# Side-chain chemistry of a minibinder against bleomycin resistance protein

The target was the bleomycin resistance protein from Acinetobacter.

Target sequence: MDYIAANLPALDFDATRNFYAMLGFQCLYQSDVWMMLKKENLKLEFFHHPELDPKNSWHSACIRVQELSILDQAWRNLDWSAFPNACITEMQQLAEIELFCVIDINGSLLRCIQQH

Starting minibinder sequence: GREEVKERFRRFFKEEARERAAAAEAAGEDGAGYLAADEEVLERFFDRIYDAVLERNPDASDLVLDAYLKQKTLHLFDKYGPNAVAFLRQQ

Predicted structure:
């Protein structure tokens, strides 16, 4: 099945893998320069960027799911204090769009959007 | 604090606008509308979002505020395209 995946920066692949493991992603591949993670049909790719400033990153990706409330419940109840430079926002209703957001430990914004 | 969050928001908004303008022009369309924001427009947009988030959650961290500001910026551009700044001016 053909697909497009987000290609996001990572300061440190081991730390990034650990953060996304909390979110339920498994590592499919990791080299010194590239990493692929998967959770069900959700795929993320990372490039090594050791000079990234997470606070000033403008990287983002959309995650569109059929059952956003299930994902929200699962992720909101995790121990976010283990990753103080990451966060999850409250669920929002913006016109016709339901979403919440995550900032990962590299400063990337994940927009998690209800697919209708 | 507020000024640090505002400066990161300005960078994010301008970089995203620049990327969308470039993508529009590569597709043969006019991207200039993305780049039309002045500092007054940006400050009003920032203040509206920042103040609304803190009113609802006074303990919101700078990181959470960054997330809301980035999300609102992307939503604005997604919804209004090159007319996004014109829409903001009318608010």
């Amino acid at each position: 099945m053909d697909y497009i995946a987000a290609n996001l920066p990572a300061l440190d692949f081991d730390a990034t893998r650990n953060f996304y493991a909390m979110l339920g992603f498994q590592c499919l591949y990791q080299s010194d320069v590239w990493m692929m993670l998967k959770k069900e049909n959700l795929k993320l790719e990372f490039f090594h960027h050791p000079e990234l400033d997470p606070k000033n990153s403008w990287h983002s990706a959309c995650i569109r799911v059929q059952e956003l409330s299930i994902l929200d419940q699962a992720w909101r109840n995790l121990d976010w204090s283990a990753f103080p430079n990451a966060c999850i926002t409250e669920m929002q209703q913006l016109a016709e769009i339901e979403l919440f957001c995550v900032i990962d430990i590299n400063g990337s914004l994940l927009r998690c959007i209800q697919q209708h | 604090g507020r000024e640090e969050v505002k400066e990161r928001f300005r960078r994010f908004f301008k970089e995203e606008a620049r990327e969308r303008a470039a993508a529009a022009e590569a597709a043969g369309e006019d991207g200039a509308g993305y780049l039309a924001a002045d500092e007054e427009v940006l400050e009003r947009f920032f203040d509206r979002i920042y103040d609304a988030v803190l009113e609802r959650n006074p303990d919101a961290s700078d990181l959470v505020l960054d997330a809301y500001l980035k999300q609102k910026t992307l939503h604005l551009f997604d919804k209004y395209g090159p007319n996004a700044v014109a829409f903001l001016r009318q608010q």

All structures here were computed rather than measured, so every effect on binding is a prediction.

## Helix 4 and the target surface from Asn85 to Ile103

Trial 1 made the substitution Y68A in the binder's helix 4, and predicted affinity fell sharply. Tyr68 had rested against target Thr89 and Gln92 and formed a hydrogen bond with the backbone of Glu90. Alanine has neither the ring nor the hydroxyl, which may explain why the variant could not be placed reliably on the target. The starting design remained the best design so far.

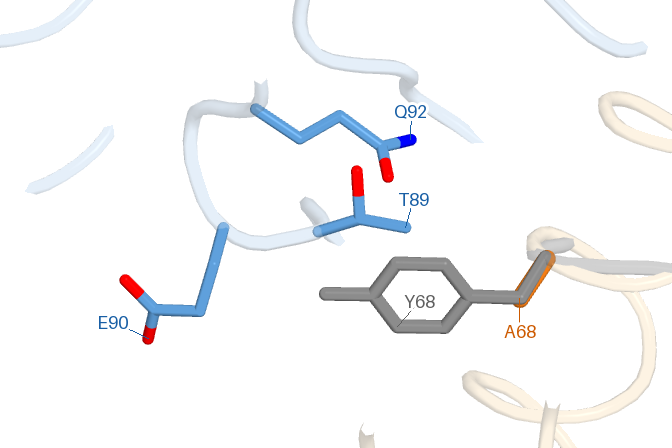
Y68A beside target Thr89, Glu90 and Gln92, with the old side chain in gray, the new one in orange and target residues in blue. Dashes in these pictures mark polar contacts in a single prediction; the text goes by what most predictions agree on, which may be fewer bonds.

In trial 2, A67S left predicted affinity essentially unchanged. The methyl group of binder Ala67 had touched target Ile103, whereas the more polar serine had no consistent partner, and the binder sat differently. The contacts did not explain why this rearrangement cost so little. The substitution was not kept.

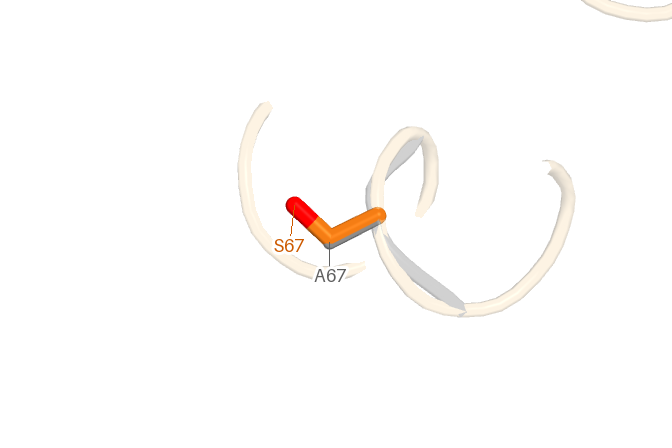
A67S, with the old binder superimposed on the new pose.

Trial 3 paired R8E in helix 1 with L63K in helix 4, and the variant was expected to be a weaker binder. Binder Arg8 had lain against target Lys55 despite their shared positive charge, while Leu63 had nestled among target Asn85, Ala86, Cys87 and Ile103. Glutamate could in principle attract Lys55, but the binder shifted and neither new residue held a contact. Placing a charge in the leucine's niche may have been costly, although the two effects could not be separated.

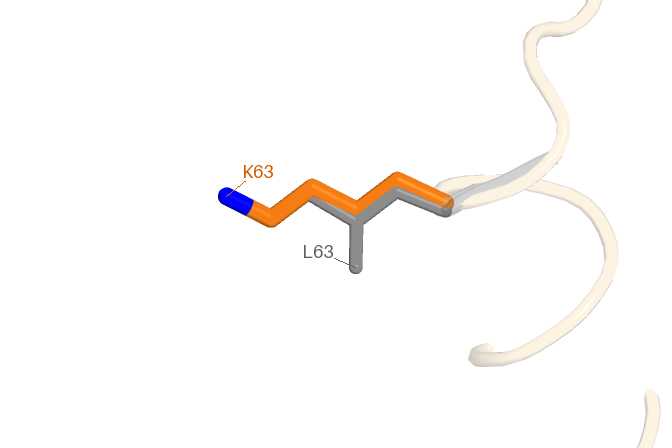
L63K, with the old binder overlaid on the new pose.

Together, Y68R and H75Y in trial 4 were predicted to diminish binding greatly. The pair removed the binder's Tyr68 ring from target Thr89 and Gln92 and enlarged the residue at position 75, which had touched target Leu94. No dependable binding arrangement emerged. Given trial 1, losing Tyr68 could have been enough, so the effect of Tyr75 remained unknown.

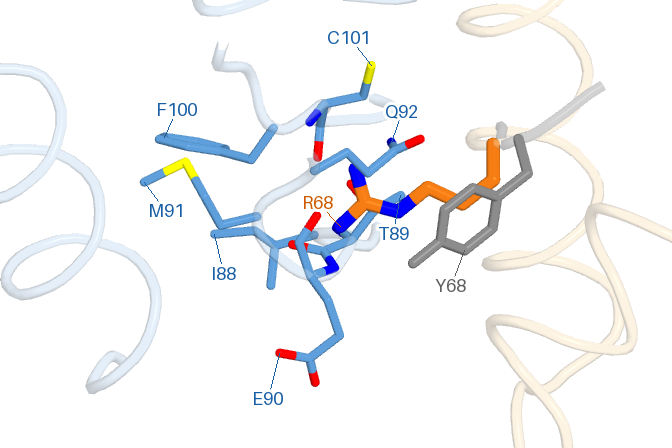
Y68R placed on the earlier design's pose, near target Thr89, Glu90 and Gln92.

## The target loop around Lys55 and Ser57

Predicted affinity decreased in trial 5, which made R8Y alone. Like the arginine before it, binder Tyr8 leaned on target Lys55, now without a like charge beside the lysine. Relieving that repulsion would ordinarily seem helpful, and the contacts offered no clear reason for the loss.

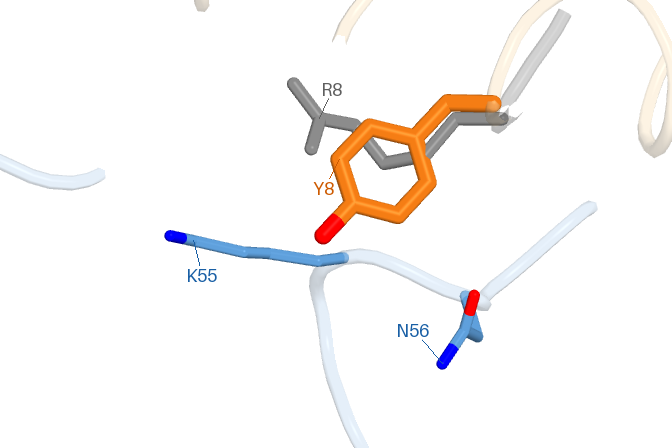
R8Y next to target Lys55 and Asn56.

Trial 6 introduced K70W in helix 4, and predicted affinity fell. Binder Lys70 had donated a hydrogen bond to the backbone of target Ser57. With tryptophan, the binder adopted another position and residue 70 made no lasting contact. A bulky, rigid ring was probably a poor replacement for a flexible chain that could deliver a polar tip to the loop.

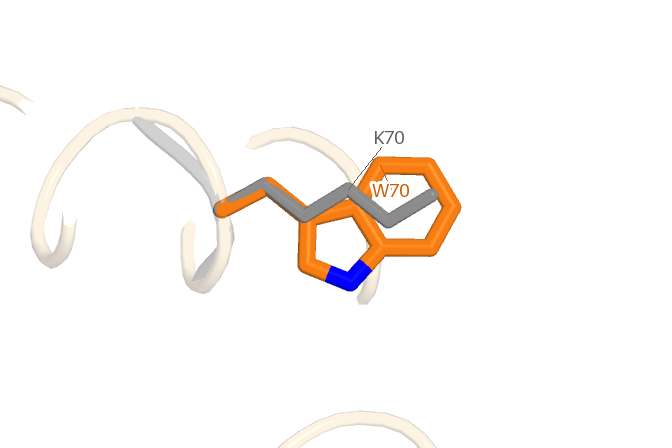
K70W, with the old binder aligned to the new pose.

## The middle of helix 4

With Q71V, the design in trial 7 was expected to be a weaker binder. Binder Gln71 had hydrogen-bonded to target Gln92 while lying against Leu99 and Cys101. Valine still touched Cys101 and also met target Arg111, but it lost Gln92 and Leu99. Its short, branched side chain apparently could not span the same patch.

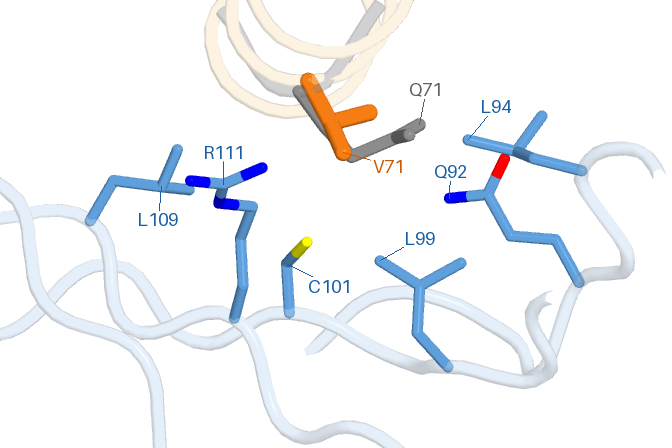
Q71V among target Gln92, Leu99, Cys101 and Arg111.

Trial 8 combined Y68F with K70H, a pair predicted to diminish binding. Phenylalanine lacks the hydroxyl available to binder Tyr68 for bonding to the target's Glu90 backbone, and histidine has less reach than the lysine that had bonded to target Ser57. The binder moved, and neither replacement engaged the target consistently. Those backbone bonds may have helped to orient helix 4, though either substitution could have caused the loss.

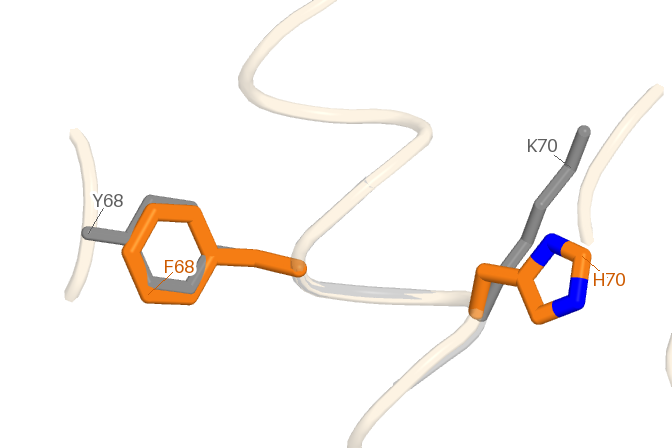
Y68F and K70H, with the old binder superimposed on the new pose.

## Helix 1 and target Asn56

In trial 9, R8Q and R11N were made together, and predicted affinity decreased. Binder Arg8 had contacted target Lys55, and Arg11 had hydrogen-bonded to target Asn56. The neutral amides kept neither interaction, and the binder settled differently. Both can form hydrogen bonds, so length or charge may have mattered more than polarity alone.

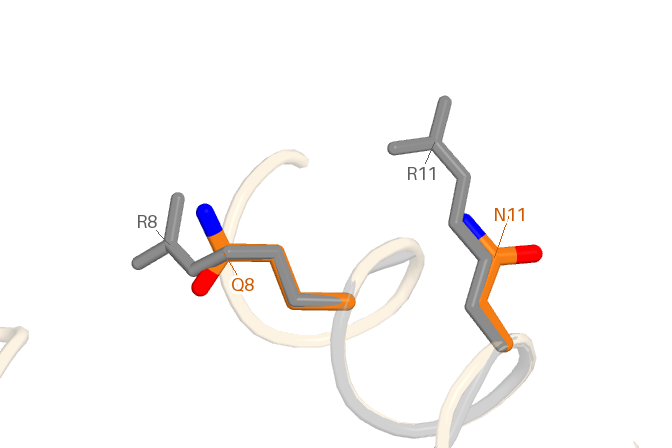
R8Q and R11N, with the old binder overlaid on the new pose.

Trial 10 made the single substitution R11K, and predicted affinity fell steeply. Lysine preserved the positive charge of binder Arg11, yet the modelled complex became uncertain. This suggested that the bond to target Asn56 depended on arginine's longer reach or on the geometry of its flat guanidinium group.

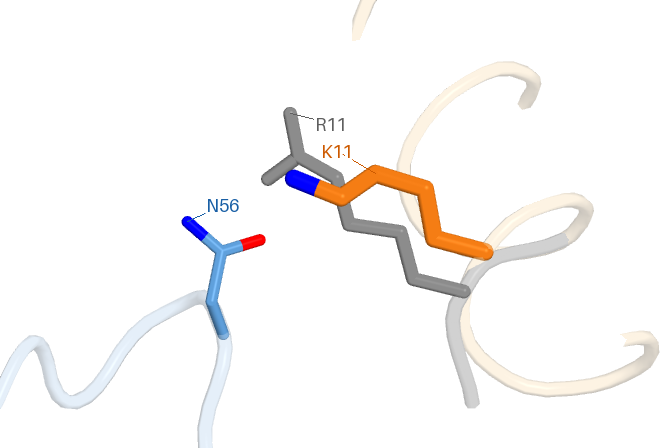
R11K beside target Asn56.

The variant in trial 11, carrying R11L and L74D, was expected to be a much weaker binder. Leucine at binder position 11 could offer no side-chain hydrogen bond to target Asn56. In helix 4, Leu74 had lain against target Arg111, with which aspartate might have paired, but no trustworthy arrangement was found. Since replacing Arg11 alone had already been very costly, the aspartate's share was unclear.

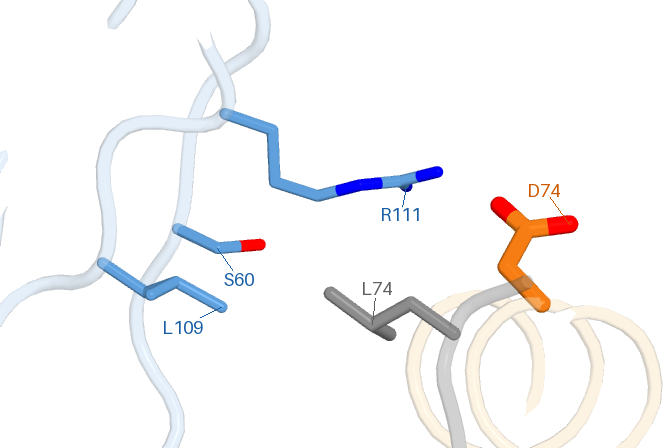
L74D near target Ser60, Leu109 and Arg111.

## Helix 4 along the target's strands and neighbouring loops

L63I, in trial 12, was predicted to diminish binding severely. Binder Leu63 had fitted against target Asn85, Ala86, Cys87 and Ile103, whereas the isoleucine variant had no well-defined placement. The two side chains are alike in size and hydrophobicity, but isoleucine branches at the beta carbon, next to the backbone. The site therefore seemed sensitive to shape.

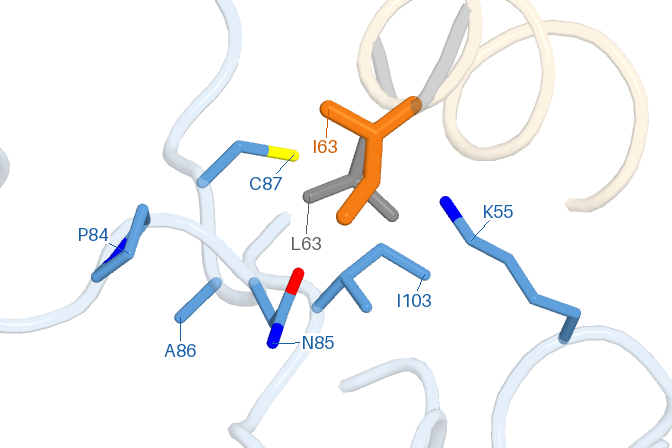
L63I placed on the earlier design's pose, among target Asn85, Ala86, Cys87 and Ile103.

Predicted affinity decreased sharply with Q71I in trial 13. Isoleucine could not supply the hydrogen bond from binder Gln71 to target Gln92, and the model gave no reliable complex in which to judge its packing. Like valine, it is beta-branched, so bulk close to the helix backbone may have been the common problem. Why it fared worse than valine was not evident.

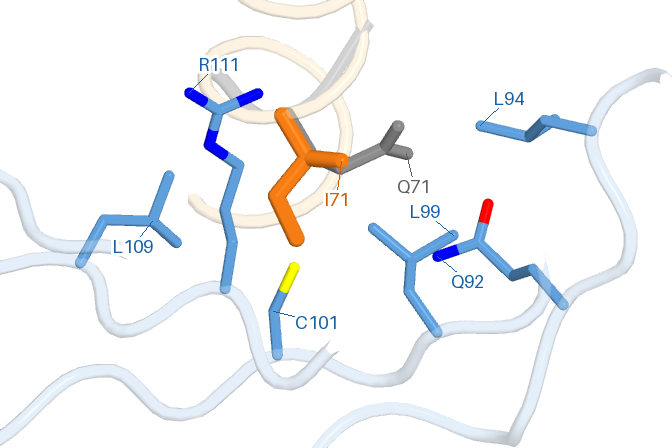
Q71I placed on the earlier design's pose, near target Gln92, Leu94, Leu99 and Cys101.

Trial 14 made L74W, giving what was expected to be a weaker binder. Binder Leu74 had rested on target Arg111. Tryptophan can stack against arginine, but here the binder was repositioned and the ring found no stable partner. It may have been too large for the space that leucine occupied.

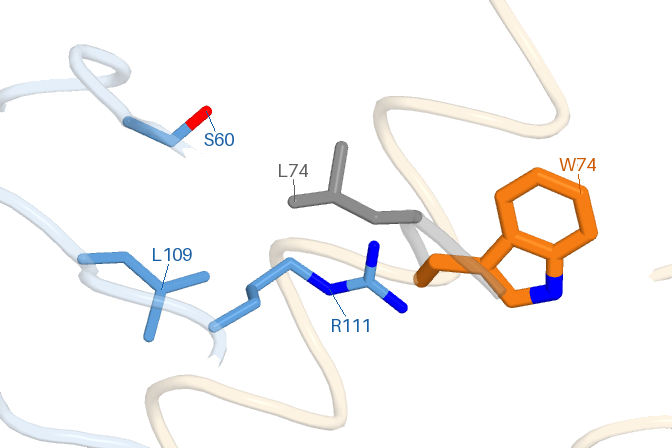
L74W with target Ser60, Leu109 and Arg111.

When trial 15 joined R8Y to L74Y, predicted affinity fell a long way. Aromatic rings replaced the binder side chains that had touched target Lys55 and Arg111, and the binder's placement became doubtful. The loss exceeded that of R8Y alone, suggesting that Tyr74 added a penalty, at least in this combination.

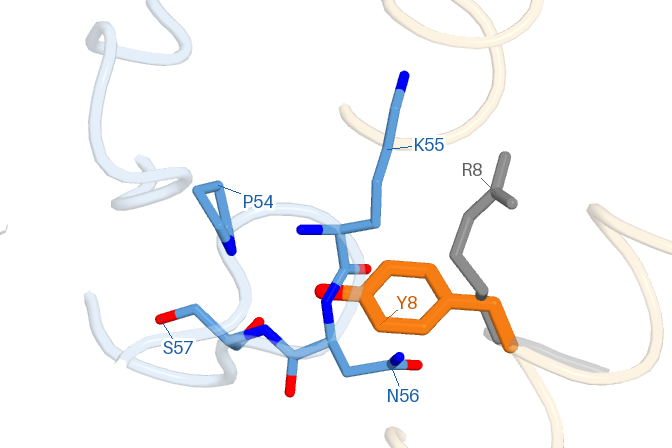
R8Y placed on the earlier design's pose, beside target Pro54, Lys55, Asn56 and Ser57.

In trial 16, Y68K was predicted to diminish binding drastically. A flexible, charged chain replaced the binder ring that had covered target Thr89 and Gln92, and no convincing complex resulted. Alanine and lysine had now each been very costly alone, consistent with a need for tyrosine's broad face, its bond to the target's Glu90 backbone, or both. The best design so far was still the starting sequence.

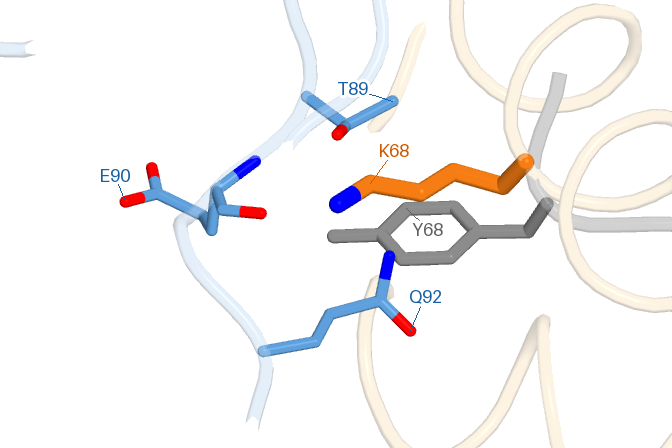
Y68K placed on the earlier design's pose, near target Thr89, Glu90 and Gln92.

Trial 17 made Q71M, and predicted affinity rose. Binder Met71 gave up glutamine's hydrogen bond to target Gln92 but lay against that residue, kept Leu99 and Cys101, and reached Leu94. Meanwhile, binder Tyr68 gained a hydrogen bond to Gln92. Methionine is unbranched like glutamine and nonpolar like valine and isoleucine, so the comparison suggested that this largely hydrophobic patch rewarded a nonpolar chain only if it was long and flexible enough to fit. Q71M was carried forward in the best design so far.

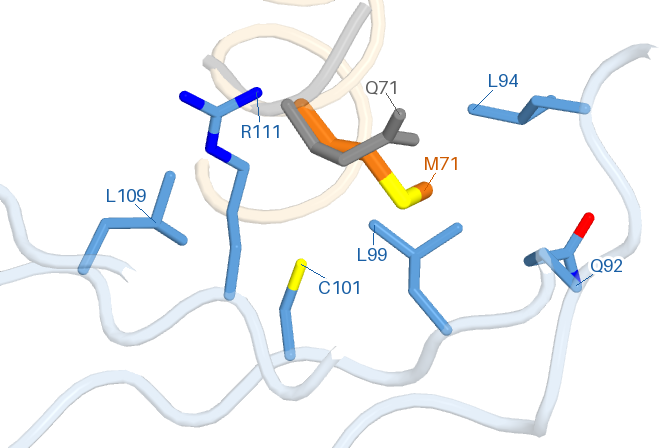
Q71M among target Gln92, Leu94, Leu99 and Cys101.

## Around target Trp58 and Leu94

Trial 18 added E15F and K70R to the Met71 design, and predicted affinity increased. In helix 1, binder Phe15 touched target Trp58 as glutamate had, now offering an aromatic surface in place of a charged group. In helix 4, Arg70 retained lysine's bond to the backbone of target Ser57, added bonds to the backbones of His59 and Gly107, and lay against Leu109.

Unlike the tryptophan and histidine tried at position 70, arginine keeps a long, flexible stem, and its tip can donate hydrogen bonds in several directions. Both substitutions were thus plausible contributors, but neither was tested alone. Both joined the best design so far.

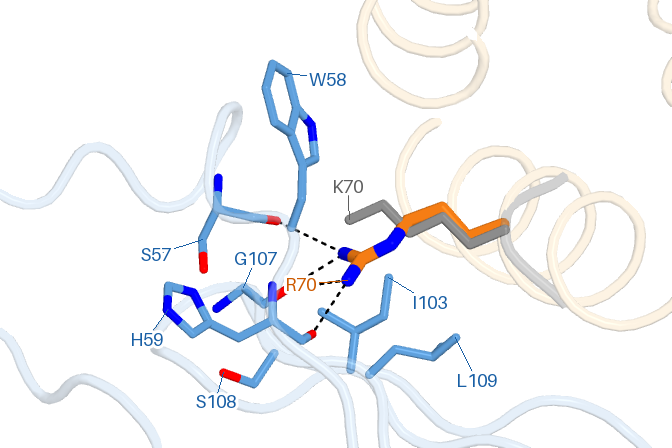
K70R with target Ser57, Trp58, His59, Gly107 and Leu109.

With F12A and K72H added in trial 19, the design was expected to be a stronger binder than the best design so far. Binder Ala12 still touched target Trp58 despite losing the phenyl ring, and His72 contacted target Leu94 as Lys72 had in the preceding design. Binder Met71 also gained a contact with target Thr89. A smaller residue at position 12 may have eased crowding beside Phe15, one helical turn away, but the contacts did not reveal which substitution mattered. Both were kept.

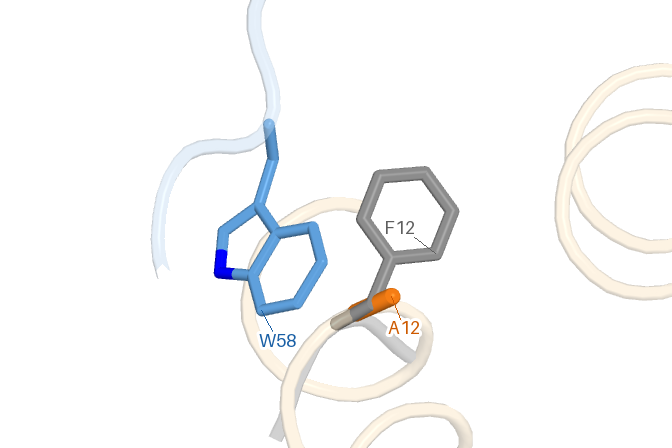
F12A beside target Trp58.

## The interface as a whole

The best design overall carried F12A, E15F, K70R, Q71M and K72H. Its predicted affinity had risen far above that of the starting design, and its interface was modelled with confidence.

Final minibinder sequence: GREEVKERFRRAFKFEARERAAAAEAAGEDGAGYLAADEEVLERFFDRIYDAVLERNPDASDLVLDAYLRMHTLHLFDKYGPNAVAFLRQQ

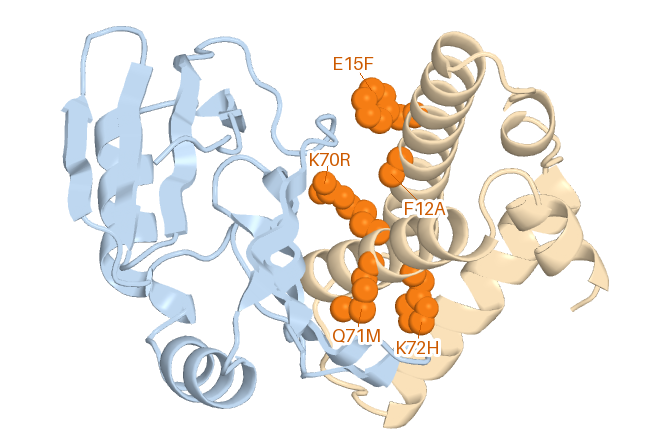
The final complex, with the target in pale blue, the binder in pale orange and side chains that differ from the start as orange spheres.

The predictions favored a binder whose helix 4 carried most of the interface. They favored leucine at position 63, fitted against target Asn85, Ala86, Cys87 and Ile103, and tyrosine at 68, which combined packing with hydrogen bonds to target Gln92 and the Glu90 backbone. Position 71 did best with flexible, nonpolar methionine across the patch around target Leu94, Leu99 and Cys101. Position 70 suited a long hydrogen-bond donor: in the final model, Arg70 bonded to the backbones of target His59 and Gly107 and rested on Trp58 and Leu109. Further along, binder His72 and His75 touched target Leu94, while target Arg111 met Leu74 and formed a salt bridge with binder Asp78, which was never varied.

On helix 1, the predictions favored arginine at position 11 for target Asn56, and at position 8 despite the nearby target Lys55. Binder Ala12 and Phe15 gave target Trp58 a small and an aromatic neighbour, although each arrived with another substitution.

The changes to avoid, by these predictions, were beta-branched residues at binder positions 63 and 71, aromatic rings at 70 and 74, and the loss of Tyr68 or Arg11. Even swaps as conservative as L63I and R11K were predicted to diminish binding greatly, so this target appeared to demand particular shapes and reach as well as suitable charge and hydrophobicity.